# Antibody recognition of a Bet v I-like protein from Flavobacterium

The target was a Bet v I/Major latex protein domain-containing protein from Flavobacterium, possibly one domain of a longer chain. The binder was an antibody Fv, made of a heavy chain (HC) and a light chain (LC). Every structure and every binding effect described here was calculated; none was measured.

Target sequence: MGTEKQSVASQGIVNCNSSIIWQKLIEFGGTEKFVPELIERVVVEGTGIGSIRTIHIKGGGEIIEKLTSVNADKMEMKFIIISTPMPIQNYEGIFTVTHIDDTTCSVLFESIYNVLPEQKAEIYNVIKDFQTVFISNLDK

Starting binder, HC then LC: VH: QVKLQQSGAEFVKAGASVKLSCKTSGYTLAIGAMHWVKQSPGQGLEWIGEISMRTGIINYNQKFKGKATLTVDKSSSTAYMHLNSLTSEDSAVYYCTSKGNMGASWGQGTTVTVSS VL: DIELTQSPLSLPVSLGDQASISCTSSQSVKNPFGLQMLHWYLQKPGQSPKLLIYTYNIRVSGVPDRFSGSGSGTDFTLKISRVEAADLGIYFCSQSVKKTVTFGGGTKLEIK

In silico complex, binder last:
């Protein structure tokens, strides 16, 4: 049974200075504020590239992620999922922050992963909804 | 693939305590939470609780609060379950199990026999 | 806690028969991601349980395609299209949508 590669992207305007949003993303924490309906708590181990976040899900279970790339000039960071209850493999997440003005920035959240063909549509919607909520709460 | 190796059988007197272990090997970074499950003779499966192998955060089945204590030694990738104040009702096979990426690993089980 | 009720408790079959096992939950097993966290295990005599189907309809790698899971809401079914001797044992459903994981009472698949 073979998995297929799927890509999902969401973009949004955030009413906050790009430097502040960028710092939140590379600190790798605070996710319970960004997706409060799903995430109970996040625990971050380490700082910078190689840091691990353990995201405790409301209702039980956890997602473990590793920060793999930080490009401050582009305000682009990448992370991978090490462990997840979702039926996906080889997940990479990519955030790109783009300056607009002193109080506003744009955030692009891209997800690339492998999924079984019969699960593609359902997982697409799950990932898309997560990305949208995450971006909408980044200024919180 | 994660492999789970449990400690050997325990024969103990009522009122005593026992500490069971579950050692992980293989792709341990992806192991996530470790779950413990009780199977009494001729009975179904009961979930005791889970412990995050990375953070140590625990969720217990309310029925087993006070009976079971879950711990983890992250450096040796070993989870432990301490059962206190044993009675004959605690005689069972105890499993550890982990849900990694899209699969599950189960330990071989540890039989605990409690004598009066 | 979410209760899982399995039926039948015992399912005698002849080899080659189709088998169908039901699991009904007392409430929804959808997690916050919208995934139905209902799983199926087989425990053969003297062995640990082994996961067959997770997230209600996804076969674990290596599980034959004669096993299929289906269902929605609170009603879930495991089907075996042609029972083989290796399929005999006790089947459990399980849910992991809440902090407390629960199991069904089991269905023994055995020879008539």
């Amino acid at each position: 049974m073979g998995t297929e590669k799927q890509s999902v992207a969401s973009q949004g305007i955030v009413n906050c200075n790009s430097s502040i949003i960028w710092q939140k993303l590379i600190e790798f924490g605070g996710t319970e504020k960004f997706v409060p309906e799903l995430i109970e708590r996040v625990v971050v181990e380490g700082t910078g590239i190689g840091s691990i976040r353990t995201i405790h899900i409301k209702g039980g279970g956890e997602i473990i992620e590793k920060l793999t790339s930080v490009n401050a000039d582009k305000m682009e960071m990448k992370f991978i999922i090490i462990s997840t209850p979702m039926p996906i493999q080889n997940y990479e997440g990519i955030f790109t922050v783009t300056h607009i003005d002193d109080t506003t920035c744009s955030v692009l959240f891209e997800s690339i992963y492998n999924v079984l063909p019969e699960q593609k549509a359902e997982i697409y919607n799950v990932i898309k909804d997560f990305q949208t909520v995450f971006i909408s709460n980044l200024d919180k | 693939q994660v492999k789970l190796q449990q400690s050997g059988a325990e024969f103990v007197k009522a009122g005593a305590s026992v500490k069971l272990s579950c050692k992980t090997s293989g792709y341990t970074l992806a192991i996530g939470a470790m779950h413990w499950v009780k199977q009494s003779p001729g009975q179904g499966l009961e979930w005791i609780g889970e412990i995050s192998m990375r953070t140590g955060i625990i969720n217990y089945n309310q029925k087993f609060k006070g009976k079971a204590t879950l711990t983890v030694d992250k450096s040796s990738s070993t989870a432990y379950m301490h059962l206190n104040s044993l009675t004959s009702e605690d005689s069972a096979v105890y499993y550890c199990t982990s849900k990694g990426n899209m699969g599950a690993s189960w330990g071989q089980g540890t039989t605990v026999t409690v004598s009066s | 806690d979410i209760e899982l009720t399995q039926s039948p408790l015992s399912l005698p079959v002849s080899l080659g028969d189709q088998a169908s096992i039901s699991c009904t939950s007392s409430q929804s097993v959808k997690n916050p991601f919208g995934l139905q966290m209902l799983h199926w295990y087989l425990q053969k005599p003297g062995q640990s349980p082994k996961l067959l189907i997770y997230t209600y309809n996804i076969r674990v790698s290596g599980v034959p395609d004669r096993f299929s899971g289906s269902g929605s809401g609170t009603d879930f079914t495991l089907k075996i299209s042609r029972v083989e001797a290796a399929d005999l044992g006790i089947y459990f459903c399980s849910q992991s949508v809440k902090k407390t994981v629960t199991f069904g009472g089991g269905t023994k698949l055995e020879i008539k």

Binder residues are numbered sequentially along each chain, not by an antibody scheme.

The site combined a strand surface, nearby loops and one face of a helix. HC lay mainly over the strands, where R54 and K74 formed salt bridges with target E45, S52 hydrogen-bonded to target E62, and T55 sat among target V43, T54 and H56. LC covered the loops and helix: F33 and L35 packed on a greasy patch including target L38 and M86, I58 packed on target P87 and L116, and K99 paired with target E40. The site therefore offered acidic groups beside hydrophobic ones.

## HC G103S

This edit replaced glycine with serine in CDR-H3. G103 had no steady contact with the target, so the edit added a small polar side chain away from the direct interface.

Versus the starting design, the variant was predicted to bind far better, and it became the current lead. S103 made no steady target contact either. Elsewhere, LC Y54 gained packing on target P85 and a side-chain hydrogen bond to that residue's backbone. Serine may have acted indirectly, by favoring a different loop shape, but the contacts do not establish this.

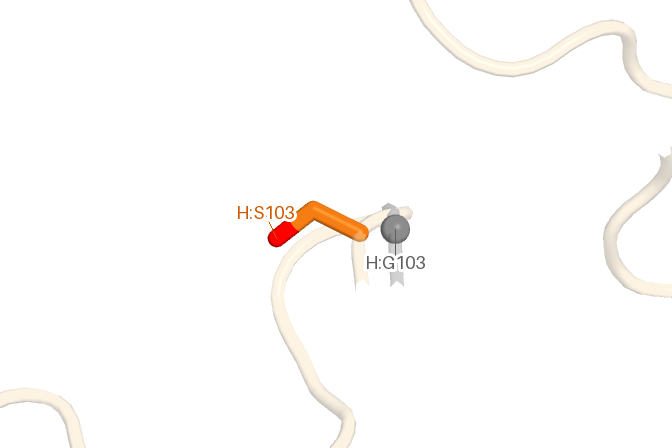
HC G103S in close-up, with the old side chain in gray and the new one in orange; no target residue, which would be blue, is close enough to be drawn. Each close-up shows one of several predicted models, with close polar atoms joined by dashes; only those that persist from model to model count as bonds in the text.

## HC Y27F/L29V with LC F33L/L35T

Four edits were made together. In CDR-H1, Y27 and L29 both packed on target I82. In CDR-L1, F33 packed on target L38, I57, I63, M86 and V126, while L35 packed on target M86 and P87.

The combination left predicted binding about the same, so the current lead was kept. F27 lost its steady contact and V29 only grazed target I82. L33 kept target L38, M86 and V126 but not I57 or I63, and T35 made only marginal contacts. New hydrogen bonds from LC T55 to target Q119 and from LC Y56 to target E122 may have offset the lost hydrophobic packing. The individual effects remain unknown.

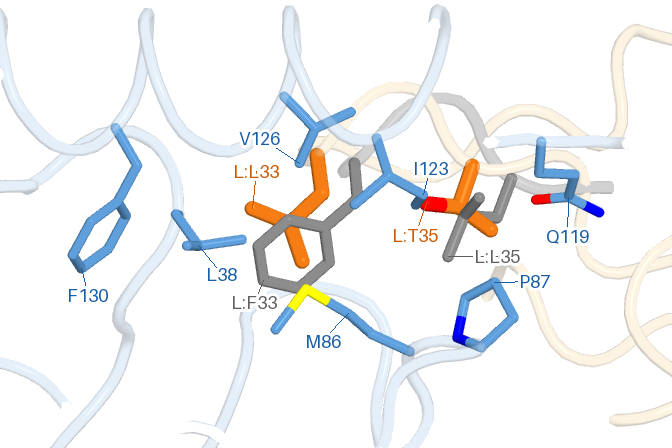
LC F33L and L35T beside target L38, M86, P87, Q119, I123, V126 and F130.

## HC I57Y

At the edge of CDR-H2, I57 packed on target R41 and H56. The edit exchanged its aliphatic side chain for a larger aromatic one with a hydroxyl group.

For this edit, predicted binding stayed roughly where it was, and the current lead did not change. Y57 packed on the same two target residues. Both side chains could probably supply a nonpolar surface there, which would fit the similar result.

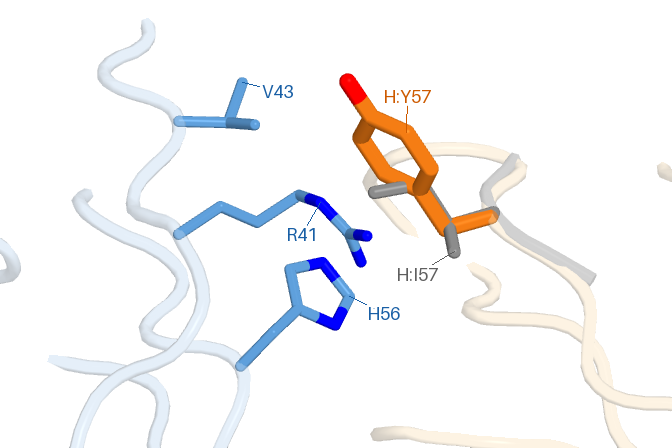
HC I57Y beside target R41, V43 and H56.

## HC S52G/R54Y with LC P32Y/L35Q

This variant changed both halves of the interface. HC S52 hydrogen-bonded to target E62, and HC R54 formed a salt bridge with target E45 while packing on I52 and I64. LC P32 packed on target L38 and I57, and LC L35 on target M86 and P87.

Placed in the current lead, the four edits shifted predicted binding unfavorably, and by a large margin. The lead stayed as it was. The model could not place this variant reliably on the target, so its new contacts cannot be read. Losing arginine's positive charge opposite target E45 is one plausible contributor, but the set does not isolate it.

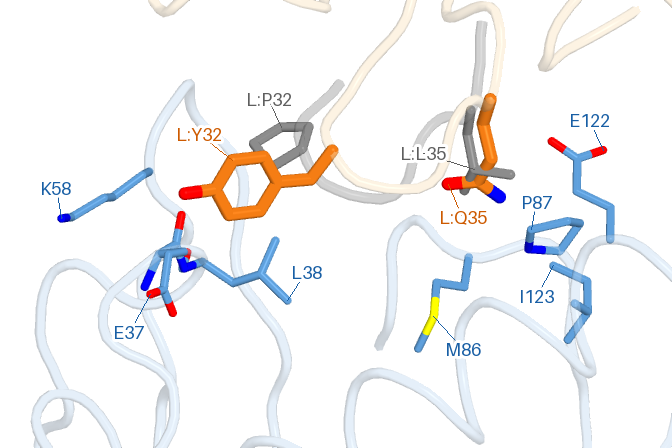
LC P32Y and L35Q, with the variant laid onto the earlier design's pose, near target E37, L38, K58, M86, P87, E122 and I123.

## LC S96L

S96 lay in CDR-L3 without a steady target contact. The edit replaced its small polar side chain with a larger hydrophobic one.

Basically, it pushed predicted binding nowhere, and the current lead was retained. L96 also lacked a steady contact. Hydrogen bonds from HC N101 to target I82 and T84 disappeared from the model, yet the outcome barely moved; the contacts do not explain why.

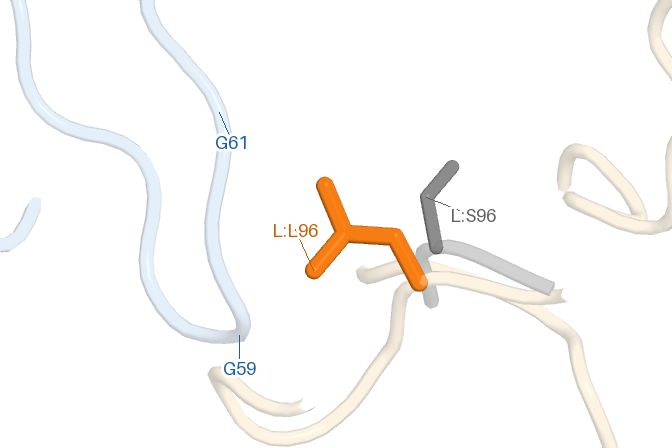
LC S96L with target G59 and G61.

## HC L29F/A33Y/S52H with LC I58T

Three edits enlarged HC side chains, while the fourth made an LC side chain smaller and more polar. L29 packed on target I82, A33 only brushed target E62, and S52 hydrogen-bonded to that same glutamate. LC I58 packed on target P87, L116 and Q119.

Versus the current lead, this variant was predicted to bind far worse, so none of its edits was carried forward. Its placement on the target was too uncertain for new contacts to be assigned. The added HC bulk may have fitted poorly, though the LC edit could also have contributed.

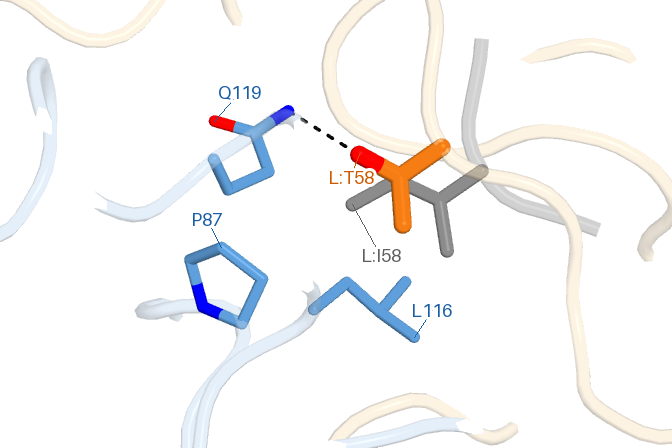
LC I58T beside target P87, L116 and Q119.

## HC K99I/G100Q with LC S96L

K99 and G100 were in CDR-H3. K99 had no steady target contact, and G100 only skimmed target S83 and T84. LC S96 was again replaced by leucine, this time alongside the two HC edits.

The combination strengthened predicted binding to the target, and all three edits entered the new current lead. I99 and L96 still made no steady contact, but the side chain of Q100 hydrogen-bonded to the backbone of target E62. HC L29 also gained packing on target I64, and HC R54 on target T54. Q100's polar reach is a reasonable partial explanation. S96L alone had been nearly neutral, but its effect within this group was not separated.

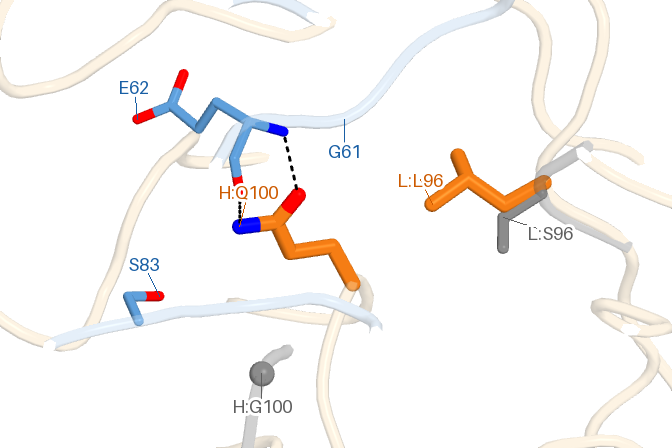
HC G100Q and LC S96L near target G61, E62 and S83, with the old binder laid onto the new pose.

## HC T55Q

T55, in CDR-H2, packed on target V43, T54 and H56 and hydrogen-bonded to H56. Glutamine kept a polar group but put it on a longer side chain.

With this edit, predicted binding got worse, and T55 remained in the current lead. Q55 hydrogen-bonded to target T54 and H56 but no longer packed on H56. HC R54 lost its packing on target T54, and LC L35 lost its packing on P87. The longer side chain may have suited this close-packed spot less well, despite its extra hydrogen bond.

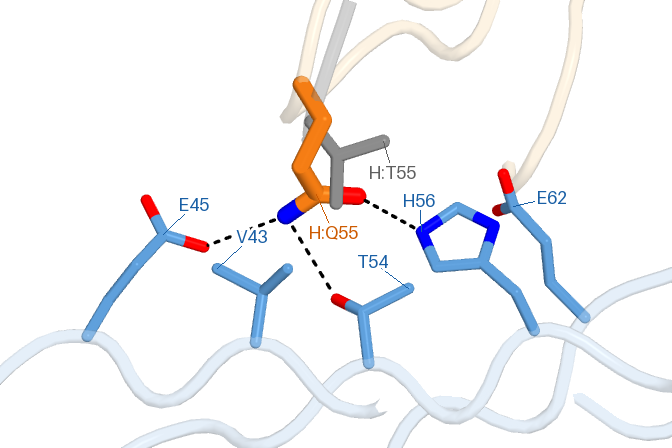
HC T55Q among target V43, E45, T54, H56 and E62.

## HC A30S/M34I/I57Y with LC P32L

Here I57Y returned with three other edits. A30 hydrogen-bonded through its backbone to target S83, M34 had no steady target contact, and I57 packed on target R41 and H56. LC P32 packed on target L38, I57 and K58.

Placed in the current lead, the group shifted predicted binding favorably, and all four edits were carried forward. S30 kept the backbone hydrogen bond, I34 remained without a steady contact, and Y57 packed on the same residues as before. L32 kept target L38 and K58 but not I57. Some packing by HC L29 and LC F33 was also lost. The direct contacts do not explain the gain, and no single edit can be credited.

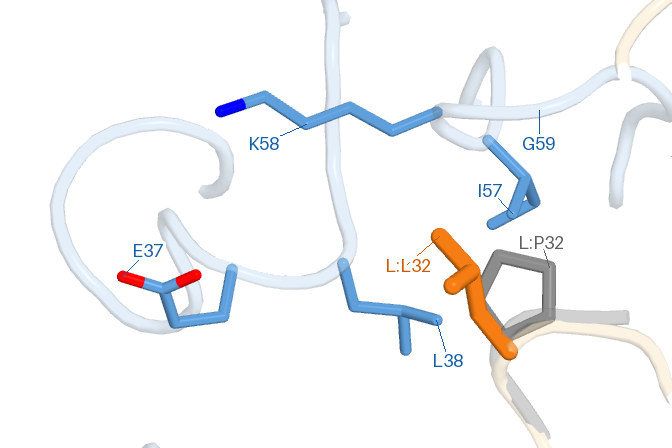
LC P32L near target E37, L38, I57, K58 and G59.

## HC M102Y with LC G34N/Y54L/V97Y

HC M102 packed on target P87 and Q89. LC G34 grazed target E122, LC V97 grazed target G59, and the side chain of LC Y54 hydrogen-bonded to the backbone of target P85.

Basically, this set pushed predicted binding downward, and the current lead was kept. Y102 retained M102's packing and added a side-chain hydrogen bond to the backbone of target P87. N34 and Y97 still made only marginal contacts. L54 lost its steady contact, and LC K98 lost a backbone hydrogen bond with target G59. Because leucine's side chain cannot hydrogen-bond, Y54L may have contributed, but the effects were not separated.

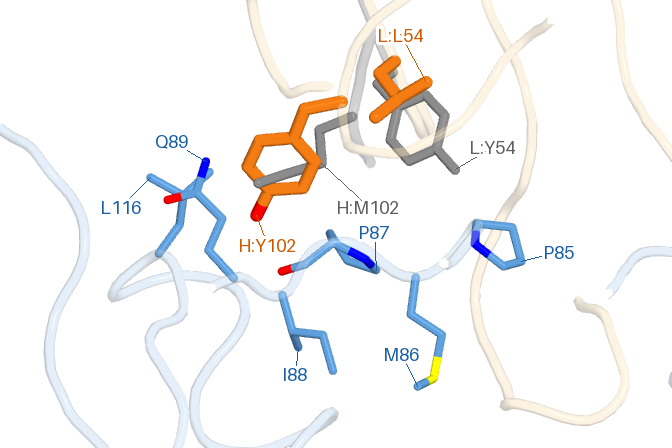
HC M102Y and LC Y54L near target P85, M86, P87, I88, Q89 and L116.

## HC T55L

This edit placed a larger, nonpolar side chain at HC position 55. The threonine it replaced packed on target V43, T54 and H56 and hydrogen-bonded to H56.

Versus the current lead, T55L was predicted to bind far worse, so T55 was kept. L55 packed on the same three residues and on target E62, and its backbone hydrogen-bonded to target R41. The bond to H56 was gone, as was the salt bridge between HC K74 and target E45. Extra bulk at this position is a plausible problem, consistent with the loss seen for T55Q.

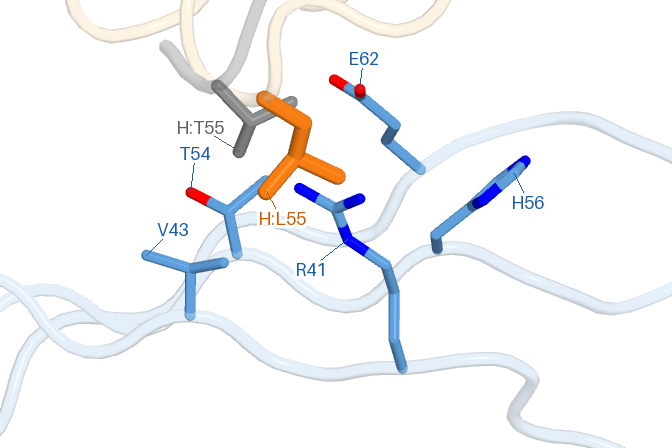
HC T55L with target R41, V43, T54, H56 and E62.

## HC S30K

S30 met the target through a hydrogen bond from its backbone to target S83. Lysine introduced a long, positively charged side chain.

The edit left predicted binding about the same, and S30 stayed in the current lead. K30 preserved the backbone hydrogen bond. Since that contact did not use the side chain, it could plausibly survive the change.

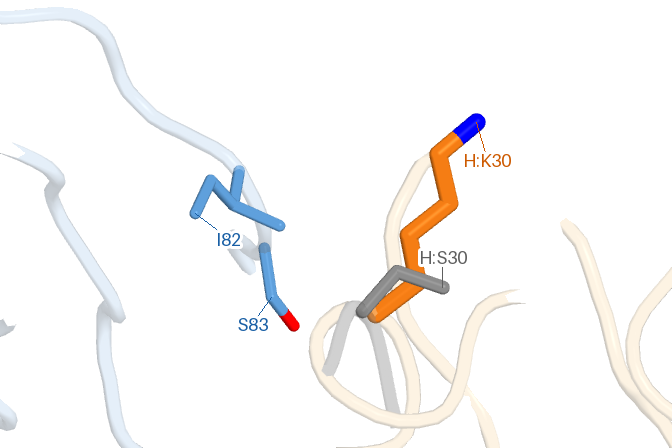
HC S30K near target I82 and S83.

## HC R54G/T55S/Y57H

These three edits fell within CDR-H2. R54 formed a salt bridge with target E45 and packed on T54 and I64. T55 packed on target V43, T54 and H56 and hydrogen-bonded to H56, while Y57 packed on target R41 and H56.

For this trio, predicted binding got worse, and the current lead was unchanged. G54 barely met its former partners. S55 retained T55's listed contacts, and H57 kept Y57's packing while adding a hydrogen bond to target R41. Loss of arginine's charge and reach is the likeliest explanation, though the edits were not tested separately.

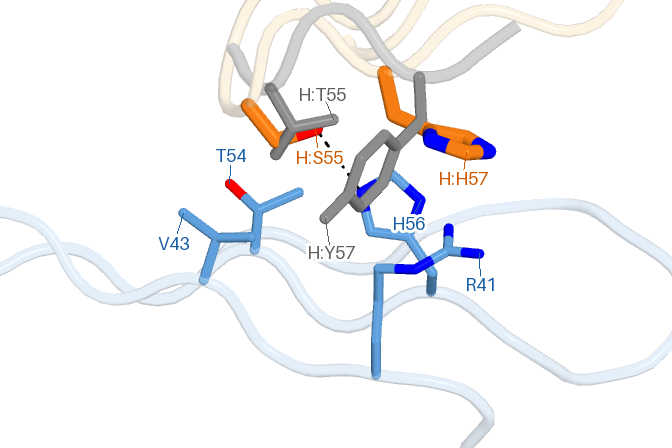
HC T55S and Y57H with target R41, V43, T54 and H56.

## LC V97T

V97, in CDR-L3, only lightly touched target G59. Threonine was similar in size but more polar.

Placed in the current lead, the edit left predicted binding about where it was, so V97 was retained. T97 made the same slight contact, which may explain why the change mattered little.

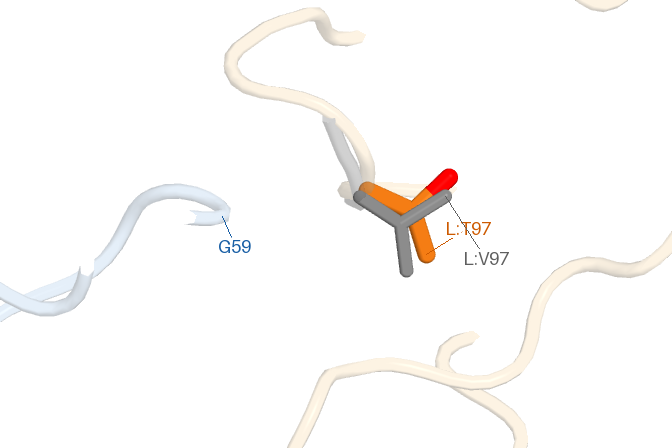
LC V97T beside target G59.

## The overall best design

The overall best was the variant that added HC A30S/M34I/I57Y and LC P32L. It also carried HC K99I/G100Q/G103S and LC S96L from earlier leads. Its predicted binding was far better than that of the starting design.

Final binder, HC then LC: VH: QVKLQQSGAEFVKAGASVKLSCKTSGYTLSIGAIHWVKQSPGQGLEWIGEISMRTGYINYNQKFKGKATLTVDKSSSTAYMHLNSLTSEDSAVYYCTSIQNMSASWGQGTTVTVSS VL: DIELTQSPLSLPVSLGDQASISCTSSQSVKNLFGLQMLHWYLQKPGQSPKLLIYTYNIRVSGVPDRFSGSGSGTDFTLKISRVEAADLGIYFCSQLVKKTVTFGGGTKLEIK

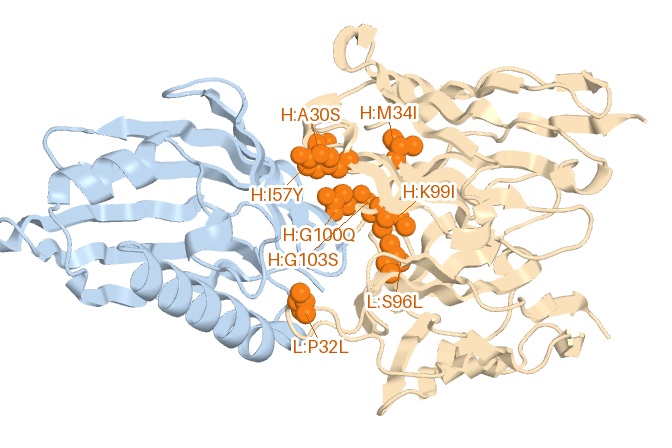
The whole final complex, with the target in pale blue, the binder in pale orange, and side chains that differ from the start shown as orange spheres.

## What this target wants from a binder

The predictions favor positive charge facing the target's acidic residues. HC R54 and K74 met E45, while LC K99 met E40. Both variants that removed R54 were predicted to be worse, but each contained other edits.

HC position 55 favors a compact side chain that can pack and hydrogen-bond near target H56. The single edits to glutamine and leucine argue against greater bulk there. Serine kept the contacts, but its own effect remains unresolved.

In CDR-H3, a polar side chain at HC position 100 is a promising way to reach target E62. HC S103 was favored without touching the target, a reminder that useful residues need not lie at the interface.

On LC, F33, L35 and I58 supplied hydrophobic packing, and Y54 added a polar contact with P85. These are sensible features to preserve, although the grouped edits do not prove that each is essential. HC positions 30 and 57 and LC positions 96 and 97 tolerated certain single edits, making them reasonable places for cautious variation. The predictions advise most caution about enlarging HC T55 or giving up the positive charge opposite target E45.